User: How does a helical binder grip a site that mixes greasy side chains with acids and exposed backbone? The target is an ABM domain-containing protein from Oceanospirillaceae.

Target sequence: MIRVLIERNIMDGLEDIYEESVRNILQSAIQAPGFLAGESMKDASNPLRRLTLSKWRSIQDWNNWNNSNQRTELMYKIDPMLSEPEKITILEHA

Starting binder: HHHHNSEEEEEKMLRYLENLFVYEYVLNKLVELFIKGELDKERVKKDIEQTIERLEKLMEELKKFGDEEADKIVEKAEEKVEAVKDFLKKNQ

Predicted starting complex, target first:
């Protein structure tokens, strides 16, 4: 089991559209093989900094989703709202 | 030139066109926010300028396909970008 942290910085004023788009990509990820859980959060001291934390059965299942056409197409709606590229961190139990 | 390559090129072009439409939507929204004036104008202006730069890169890539219909879409997007640039110049 692994966790995936995705950090994003959104352009000011696009929060509602971003939140809708993140809900859509998480709803699609729920159907991906190996998906266990996911949630979207914002930095309390910097609301333009957004995080998604997800749990996956394996890194292979994450890589299959991350490289999928399905995720790529959904990210077409998210990427334009970002002031810089998203940062993805793969986390394992110590 | 093969059928398989032409189909892959067309799919790539259509994905770039879809991406162009989303960037245009974001540009329109940022201009609305700039006019509304409730946010930091310098930050919104920087975001507009970044979005224009991304649009111009994507339009350049789309022109490489040499597709007549895509070129018409790109021309309209170029007109929008120029109108936004003129608007920002007049509304400093």
């Amino acid at each position: 089991m692994i966790r995936v942290l995705i950090e994003r910085n959104i352009m000011d004023g696009l929060e509602d559209i971003y939140e809708e788009s993140v809900r859509n990509i998480l709803q699609s990820a729920i159907q991906a093989p190996g998906f266990l859980a996911g949630e979207s959060m914002k930095d309390a001291s910097n609301p333009l900094r957004r995080l998604t934390l997800s749990k996956w059965r394996s890194i292979q299942d994450w890589n299959n989703w991350n490289n999928s056409n399905q995720r790529t197409e959904l990210m077409y709606k998210i990427d334009p709202m970002l002031s810089e590229p998203e940062k993805i961190t793969i986390l394992e139990h110590a | 030139h093969h059928h398989h390559n032409s189909e892959e090129e067309e799919e790539k072009m259509l994905r770039y066109l879809e991406n162009l439409f989303v960037y245009e939507y974001v540009l329109n929204k940022l201009v609305e926010l700039f006019i509304k004036g409730e946010l930091d104008k310098e930050r919104v202006k920087k975001d507009i300028e970044q979005t224009i730069e991304r649009l111009e890169k994507l339009m350049e890539e789309l022109k490489k396909f040499g597709d007549e219909e895509a070129d018409k879409i790109v021309e309209k997007a170029e007109e929008k970008v120029e109108a936004v640039k003129d608007f920002l110049k007049k509304n400093q």

Advisor: It has to cover the nonpolar patches without leaving polar groups stranded. Here, binder helix 1 runs across target Y76, P80, I17 and L14, while helix 2 meets the target loops bearing M11, D12, L82 and S83. All structures and binding outcomes here are computed predictions, not measurements.

User: Take E18→I/R43→S. E18, in helix 1, grazes target Y76, and R43, in helix 2, forms a salt bridge with target D12. Is the mutant likely to be stickier?

Advisor: No, likely less sticky, so the start remains the parent, the design to beat. Neither new residue holds a steady target contact. Losing the salt bridge is a plausible cause, though the two substitutions are not separated.

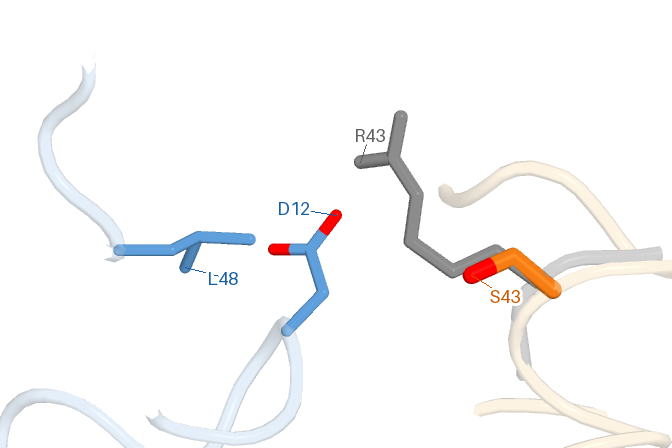
R43→S near target D12 and L48, with the old side chain gray, the new one orange and target residues blue. In every panel, a dashed line is a polar contact in that particular model; some don't hold up in repeat predictions, and the text doesn't count them.

User: In helix 1, K29 rests on target L14 and I17, and L33 on target G13. In helix 2, D47 touches target M11. Weaker or stronger with K29→R/L33→R/D47→N?

Advisor: Predicted weaker. R29 keeps target L14 and hydrogen-bonds to the G13 backbone, while R33 and N47 retain their predecessors' partners. Two neighbouring arginines may crowd this loop, but the contacts show no clear cause.

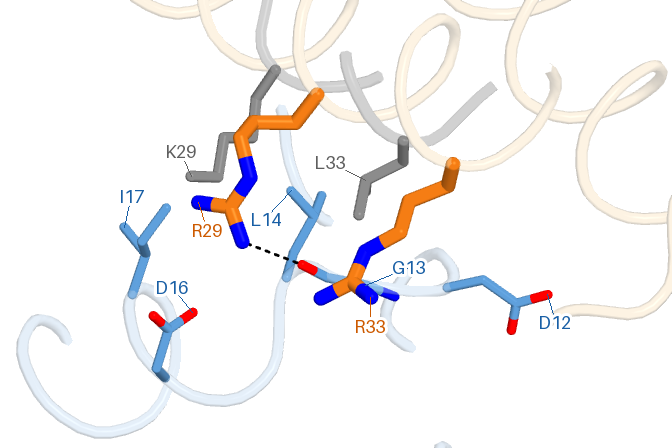
K29→R/L33→R beside target G13, L14 and I17.

User: Where does E11→W/R15→L/D47→N land relative to the parent? Early in helix 1, E11 has no steady partner and R15 lies on target Y76. D47 touches target M11.

Advisor: Above it in the predictions, making this the new parent. W11 reaches target N69, L15 covers E73 and Y76, and N47 stays on M11. The nonpolar pair probably buries more of the target helix, and removing an acid near target D12 may also help.

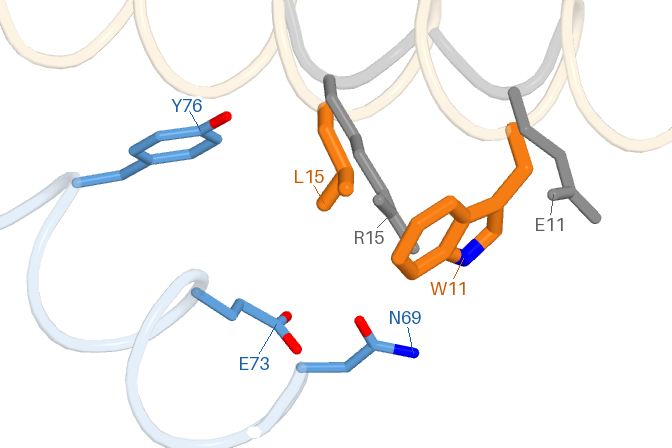
E11→W/R15→L against target N69, E73 and Y76.

User: K29 and its helix 1 neighbour L30 both touch target L14. Is K29→E/L30→F likely to make the binder stickier?

Advisor: No, likely far less sticky. E29 shifts to target I17, and F30 spans M11 and L14. Binder V26 trades target P80 for L14, and Q50 stops packing against target S83. The ring may wedge the interface out of register, and the added acid may suit the D12 loop poorly.

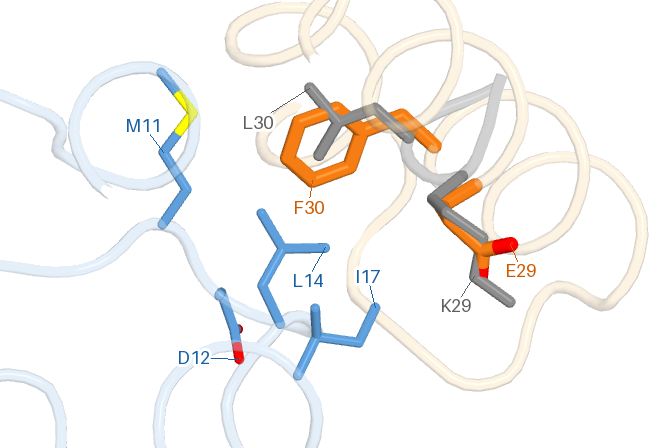
K29→E/L30→F around target M11, L14 and I17.

User: L15 covers target E73 and Y76, while E18 has no steady partner. Weaker or stronger with L15→F/E18→R?

Advisor: Weaker, by prediction, although R18 gains a salt bridge with target E73. F15 moves to target T72, and binder N19 loses target Y76 as V22 picks it up. Leucine may simply fit this spot better than a rigid ring.

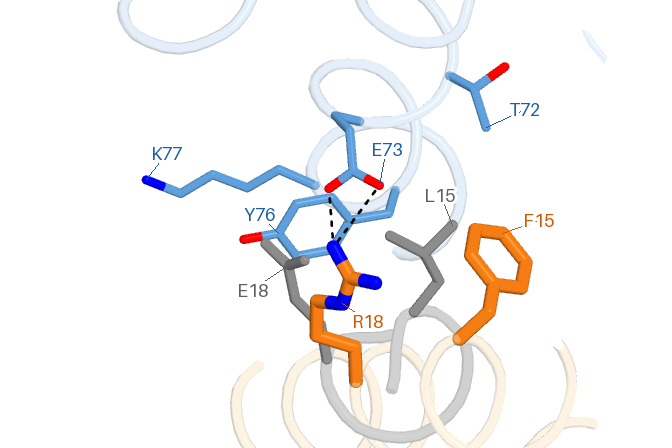
L15→F/E18→R near target T72, E73 and Y76.

User: V26, midway along helix 1, sits on target P80, and N47 on target M11. Where does V26→E/N47→T land?

Advisor: Far below the parent, with no reliable bound arrangement predicted. There are no new contacts to interpret, but pressing a carboxylate against a nonpolar patch would plausibly be costly. T47 may contribute too.

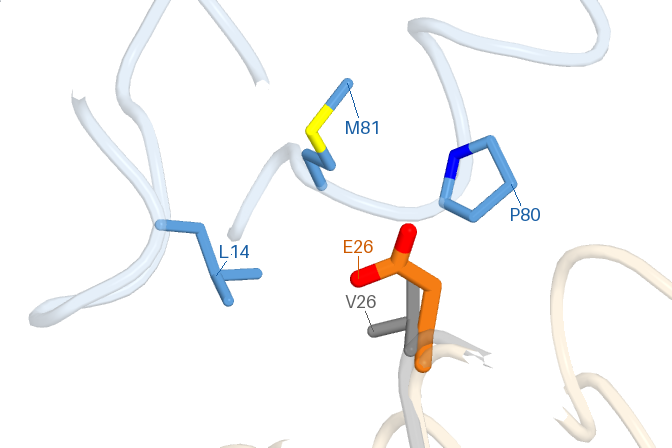
V26→E laid onto the parent's pose, near target L14, P80 and M81.

User: E18 still lacks a steady partner, and Y23, in helix 1, leans on target P80. Is E18→K/Y23→I likely to be stickier?

Advisor: No, likely less sticky. K18 finds no partner, I23 keeps target P80, and binder R54 even gains hydrogen bonds to the target D79 and P80 backbone. The contacts leave the drop unexplained, though an aromatic face often suits proline.

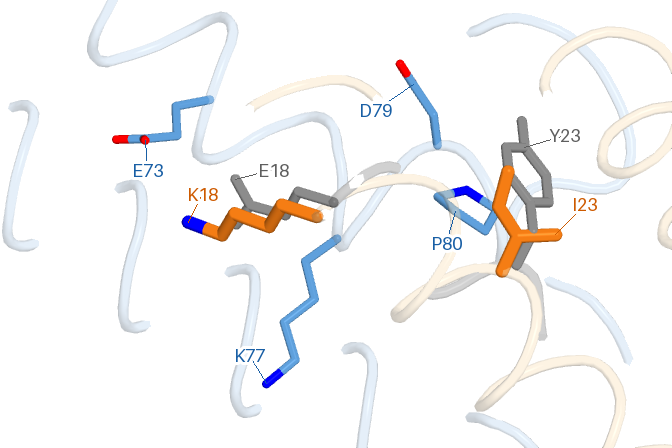
E18→K/Y23→I near target K77 and P80.

User: N19, in helix 1, touches target Y76 and hydrogen-bonds to its backbone. L39, in the loop after that helix, touches target D12. Weaker or stronger with N19→Q/L39→G?

Advisor: Predicted stronger, so it becomes the parent. Q19 keeps both Y76 interactions and also reaches target P80, probably thanks to its extra methylene. G39 only brushes target D12 and may ease the turn. Binder W11 adds target E73, V26 adds L14, and L30 moves from L14 to M11. Either substitution could be responsible.

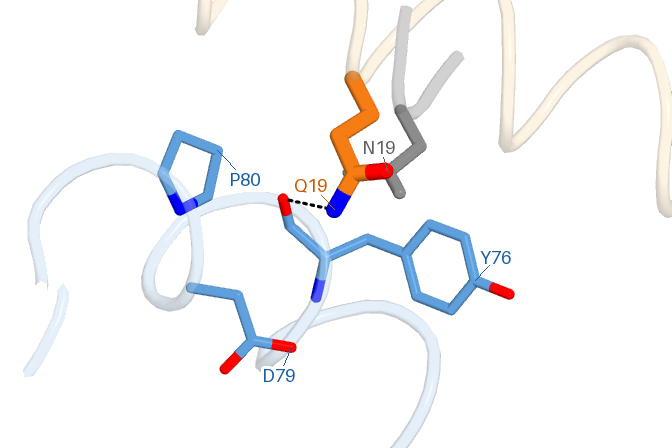
N19→Q beside target Y76, D79 and P80.

User: Y25, in helix 1, lies on target I17. In helix 2, N47 touches target M11 and now hydrogen-bonds to D12, while T51 grazes M11. Where does Y25→F/N47→D/T51→I land?

Advisor: Far below the parent, as computed. F25 keeps target I17, and D47 and I51 both touch M11. However, the hydrogen bond to target D12 disappears, as does binder V44's contact there. A likely factor is replacing an amide donor with an acid that repels D12.

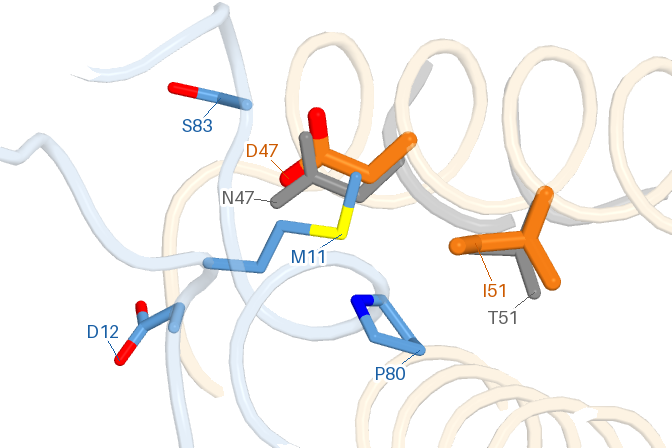
N47→D/T51→I near target M11 and D12.

User: Y23 touches target P80, Y25 touches I17, and L33 now touches D12. Is Y23→L/Y25→V/L33→I likely to be stickier?

Advisor: No, likely less sticky. L23 keeps target P80, V25 loses I17, and I33 shifts to G13. Binder Q19 also loses P80 and its hydrogen bond to target Y76. The smaller side chains may support helix 1 less well.

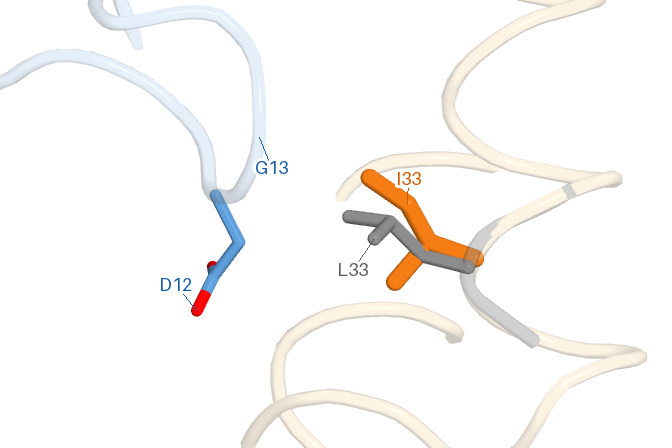
L33→I beside target D12 and G13.

User: K29 rests on target L14, and K72, in helix 3, has no steady target contact. Weaker or stronger with K29→R/K72→E?

Advisor: Neither, in the predictions, so the parent stays. R29 keeps target L14 and adds a hydrogen bond to the G13 backbone, while E72 makes no steady contact. An exposed hydrogen bond may gain little because it merely replaces water.

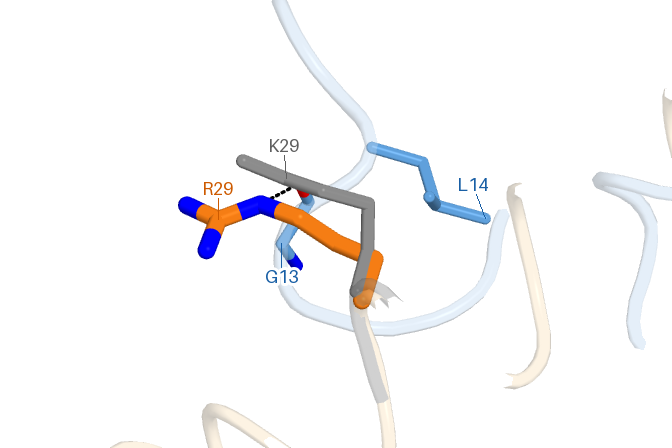
K29→R beside target G13 and L14.

User: L15 covers target E73 and Y76, while L33 and helix 2's V44 flank target D12. Where does L15→E/L33→M/V44→A land?

Advisor: It is predicted far below the parent. E15 hydrogen-bonds to target Y76 but sits close to the like charge of E73. M33 keeps target D12, whereas A44 loses it. Binder W11 loses target E73, Y16 loses Y76, and Q19 loses its backbone hydrogen bond, suggesting that repulsion loosens this end.

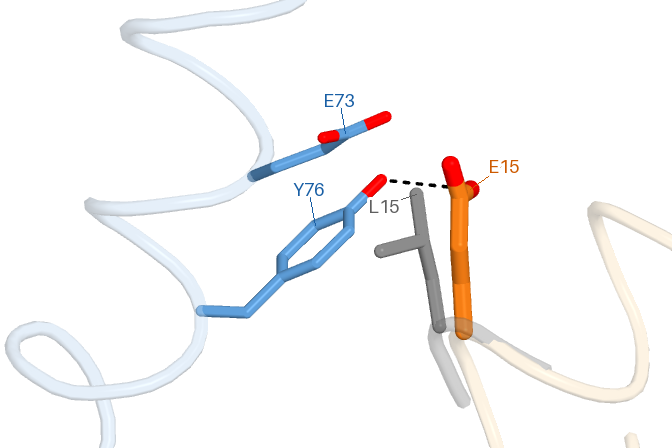
L15→E beside target E73 and Y76.

User: Y25 lies on target I17, and Q50, in helix 2, hydrogen-bonds to the target S83 backbone. Is Y25→I/Q50→L likely to be stickier?

Advisor: No, likely unchanged, and the parent is kept. I25 only skims target I17, while L50 nestles against M11 and S83. The new nonpolar contact may offset what is lost.

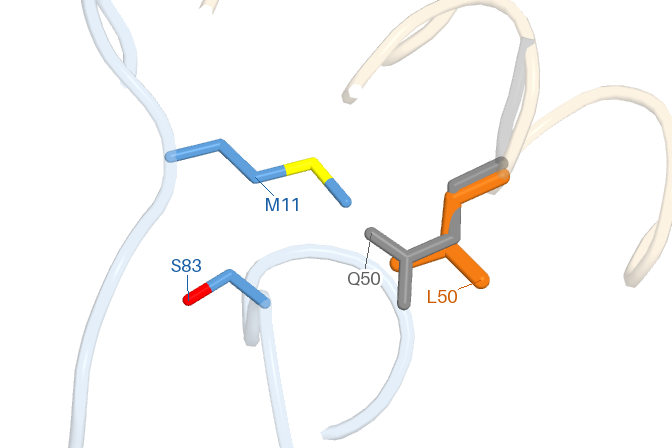
Q50→L against target M11 and S83.

User: L30 touches target M11, and R54, in helix 2, hydrogen-bonds to the target L82 backbone. Weaker or stronger with L30→Y/R54→F?

Advisor: Predicted much weaker, with no dependable docking. F54 cannot donate that side-chain hydrogen bond, and Y30 may be too bulky. Both mutants with a ring at position 30 fall sharply, though each carries a second substitution.

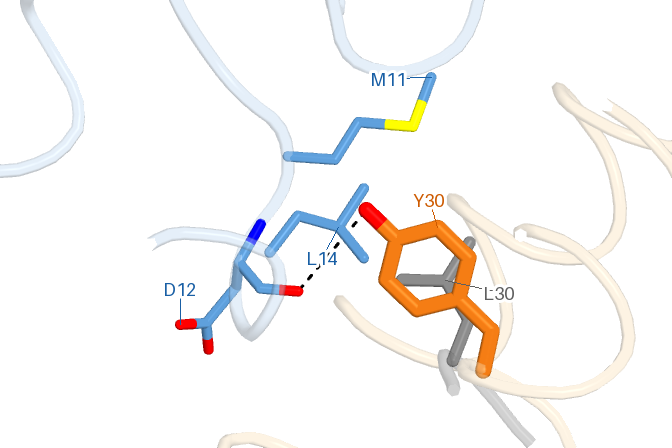
L30→Y near target M11, D12 and L14.

User: K29 rests on target L14, and K46, in helix 2, has no steady target partner. Where does K29→R/K46→A land?

Advisor: On par, by prediction, so neither is carried forward. R29 again touches target L14 and bonds to the G13 backbone, and A46 stays uninvolved. Arginine seems tolerated at 29, which points toward L33→R in the earlier double-arginine mutant.

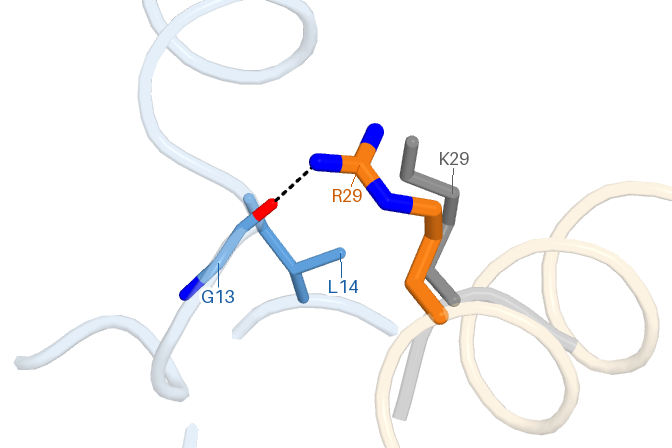
K29→R next to target G13 and L14.

User: Q19 touches target Y76 and P80, bonding to the Y76 backbone. N47 touches target M11 and bonds to D12. Is Q19→F/N47→I likely to be stickier?

Advisor: No, likely far less sticky, and no convincing complex emerges. Both amides give way to side chains that cannot hydrogen-bond, which could strand their polar target partners.

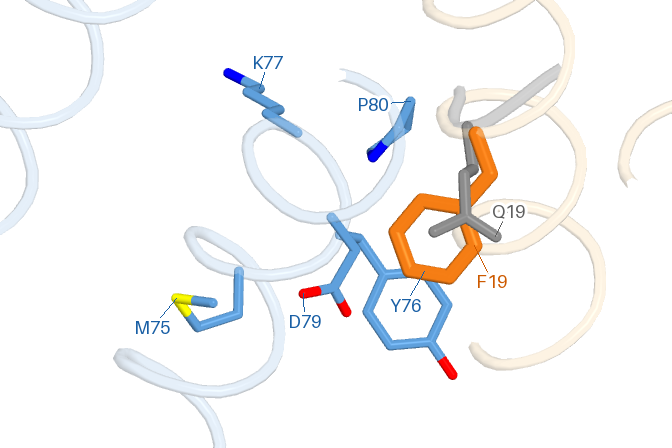
Q19→F laid onto the parent's pose, near target Y76 and P80.

User: Which design comes out best overall?

Advisor: The one carrying E11→W/R15→L/N19→Q/L39→G/D47→N. It has a confidently modelled interface and is predicted to bind better than the start.

Final binder: HHHHNSEEEEWKMLLYLEQLFVYEYVLNKLVELFIKGEGDKERVKKNIEQTIERLEKLMEELKKFGDEEADKIVEKAEEKVEAVKDFLKKNQ

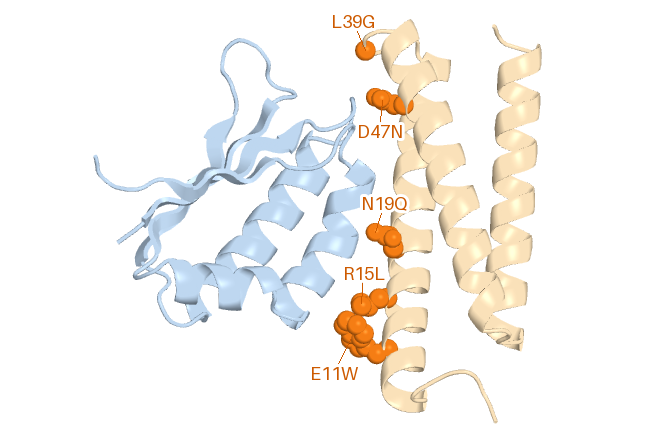
The final complex, with the target pale blue, the binder pale orange and side chains that differ from the start as orange spheres.

User: What does this target want from a binder?

Advisor: Along binder helix 1, the predictions favor W11 and L15 over target N69, E73 and Y76, then Q19 reaching the Y76 backbone and P80. They favor aromatic Y23 on target P80 and compact, nonpolar V26 and L30 on the patch formed by P80, L14 and M11. Binder E18 pairs with target K77 in the final model, and every mutant replacing it is predicted weaker.

On helix 2, they favor hydrogen-bond donors: R43 and N47 for target D12, and R54 for the L82 backbone. Binder position 29 accepts lysine or arginine, and the Y25/Q50 pair can become isoleucine and leucine.

The predictions argue against acids at binder positions 15, 26, 29 and 47, rings at 30, and nonpolar replacements for the donors at 19, 47 and 54. Because the substitutions come in groups, each preference is an inference.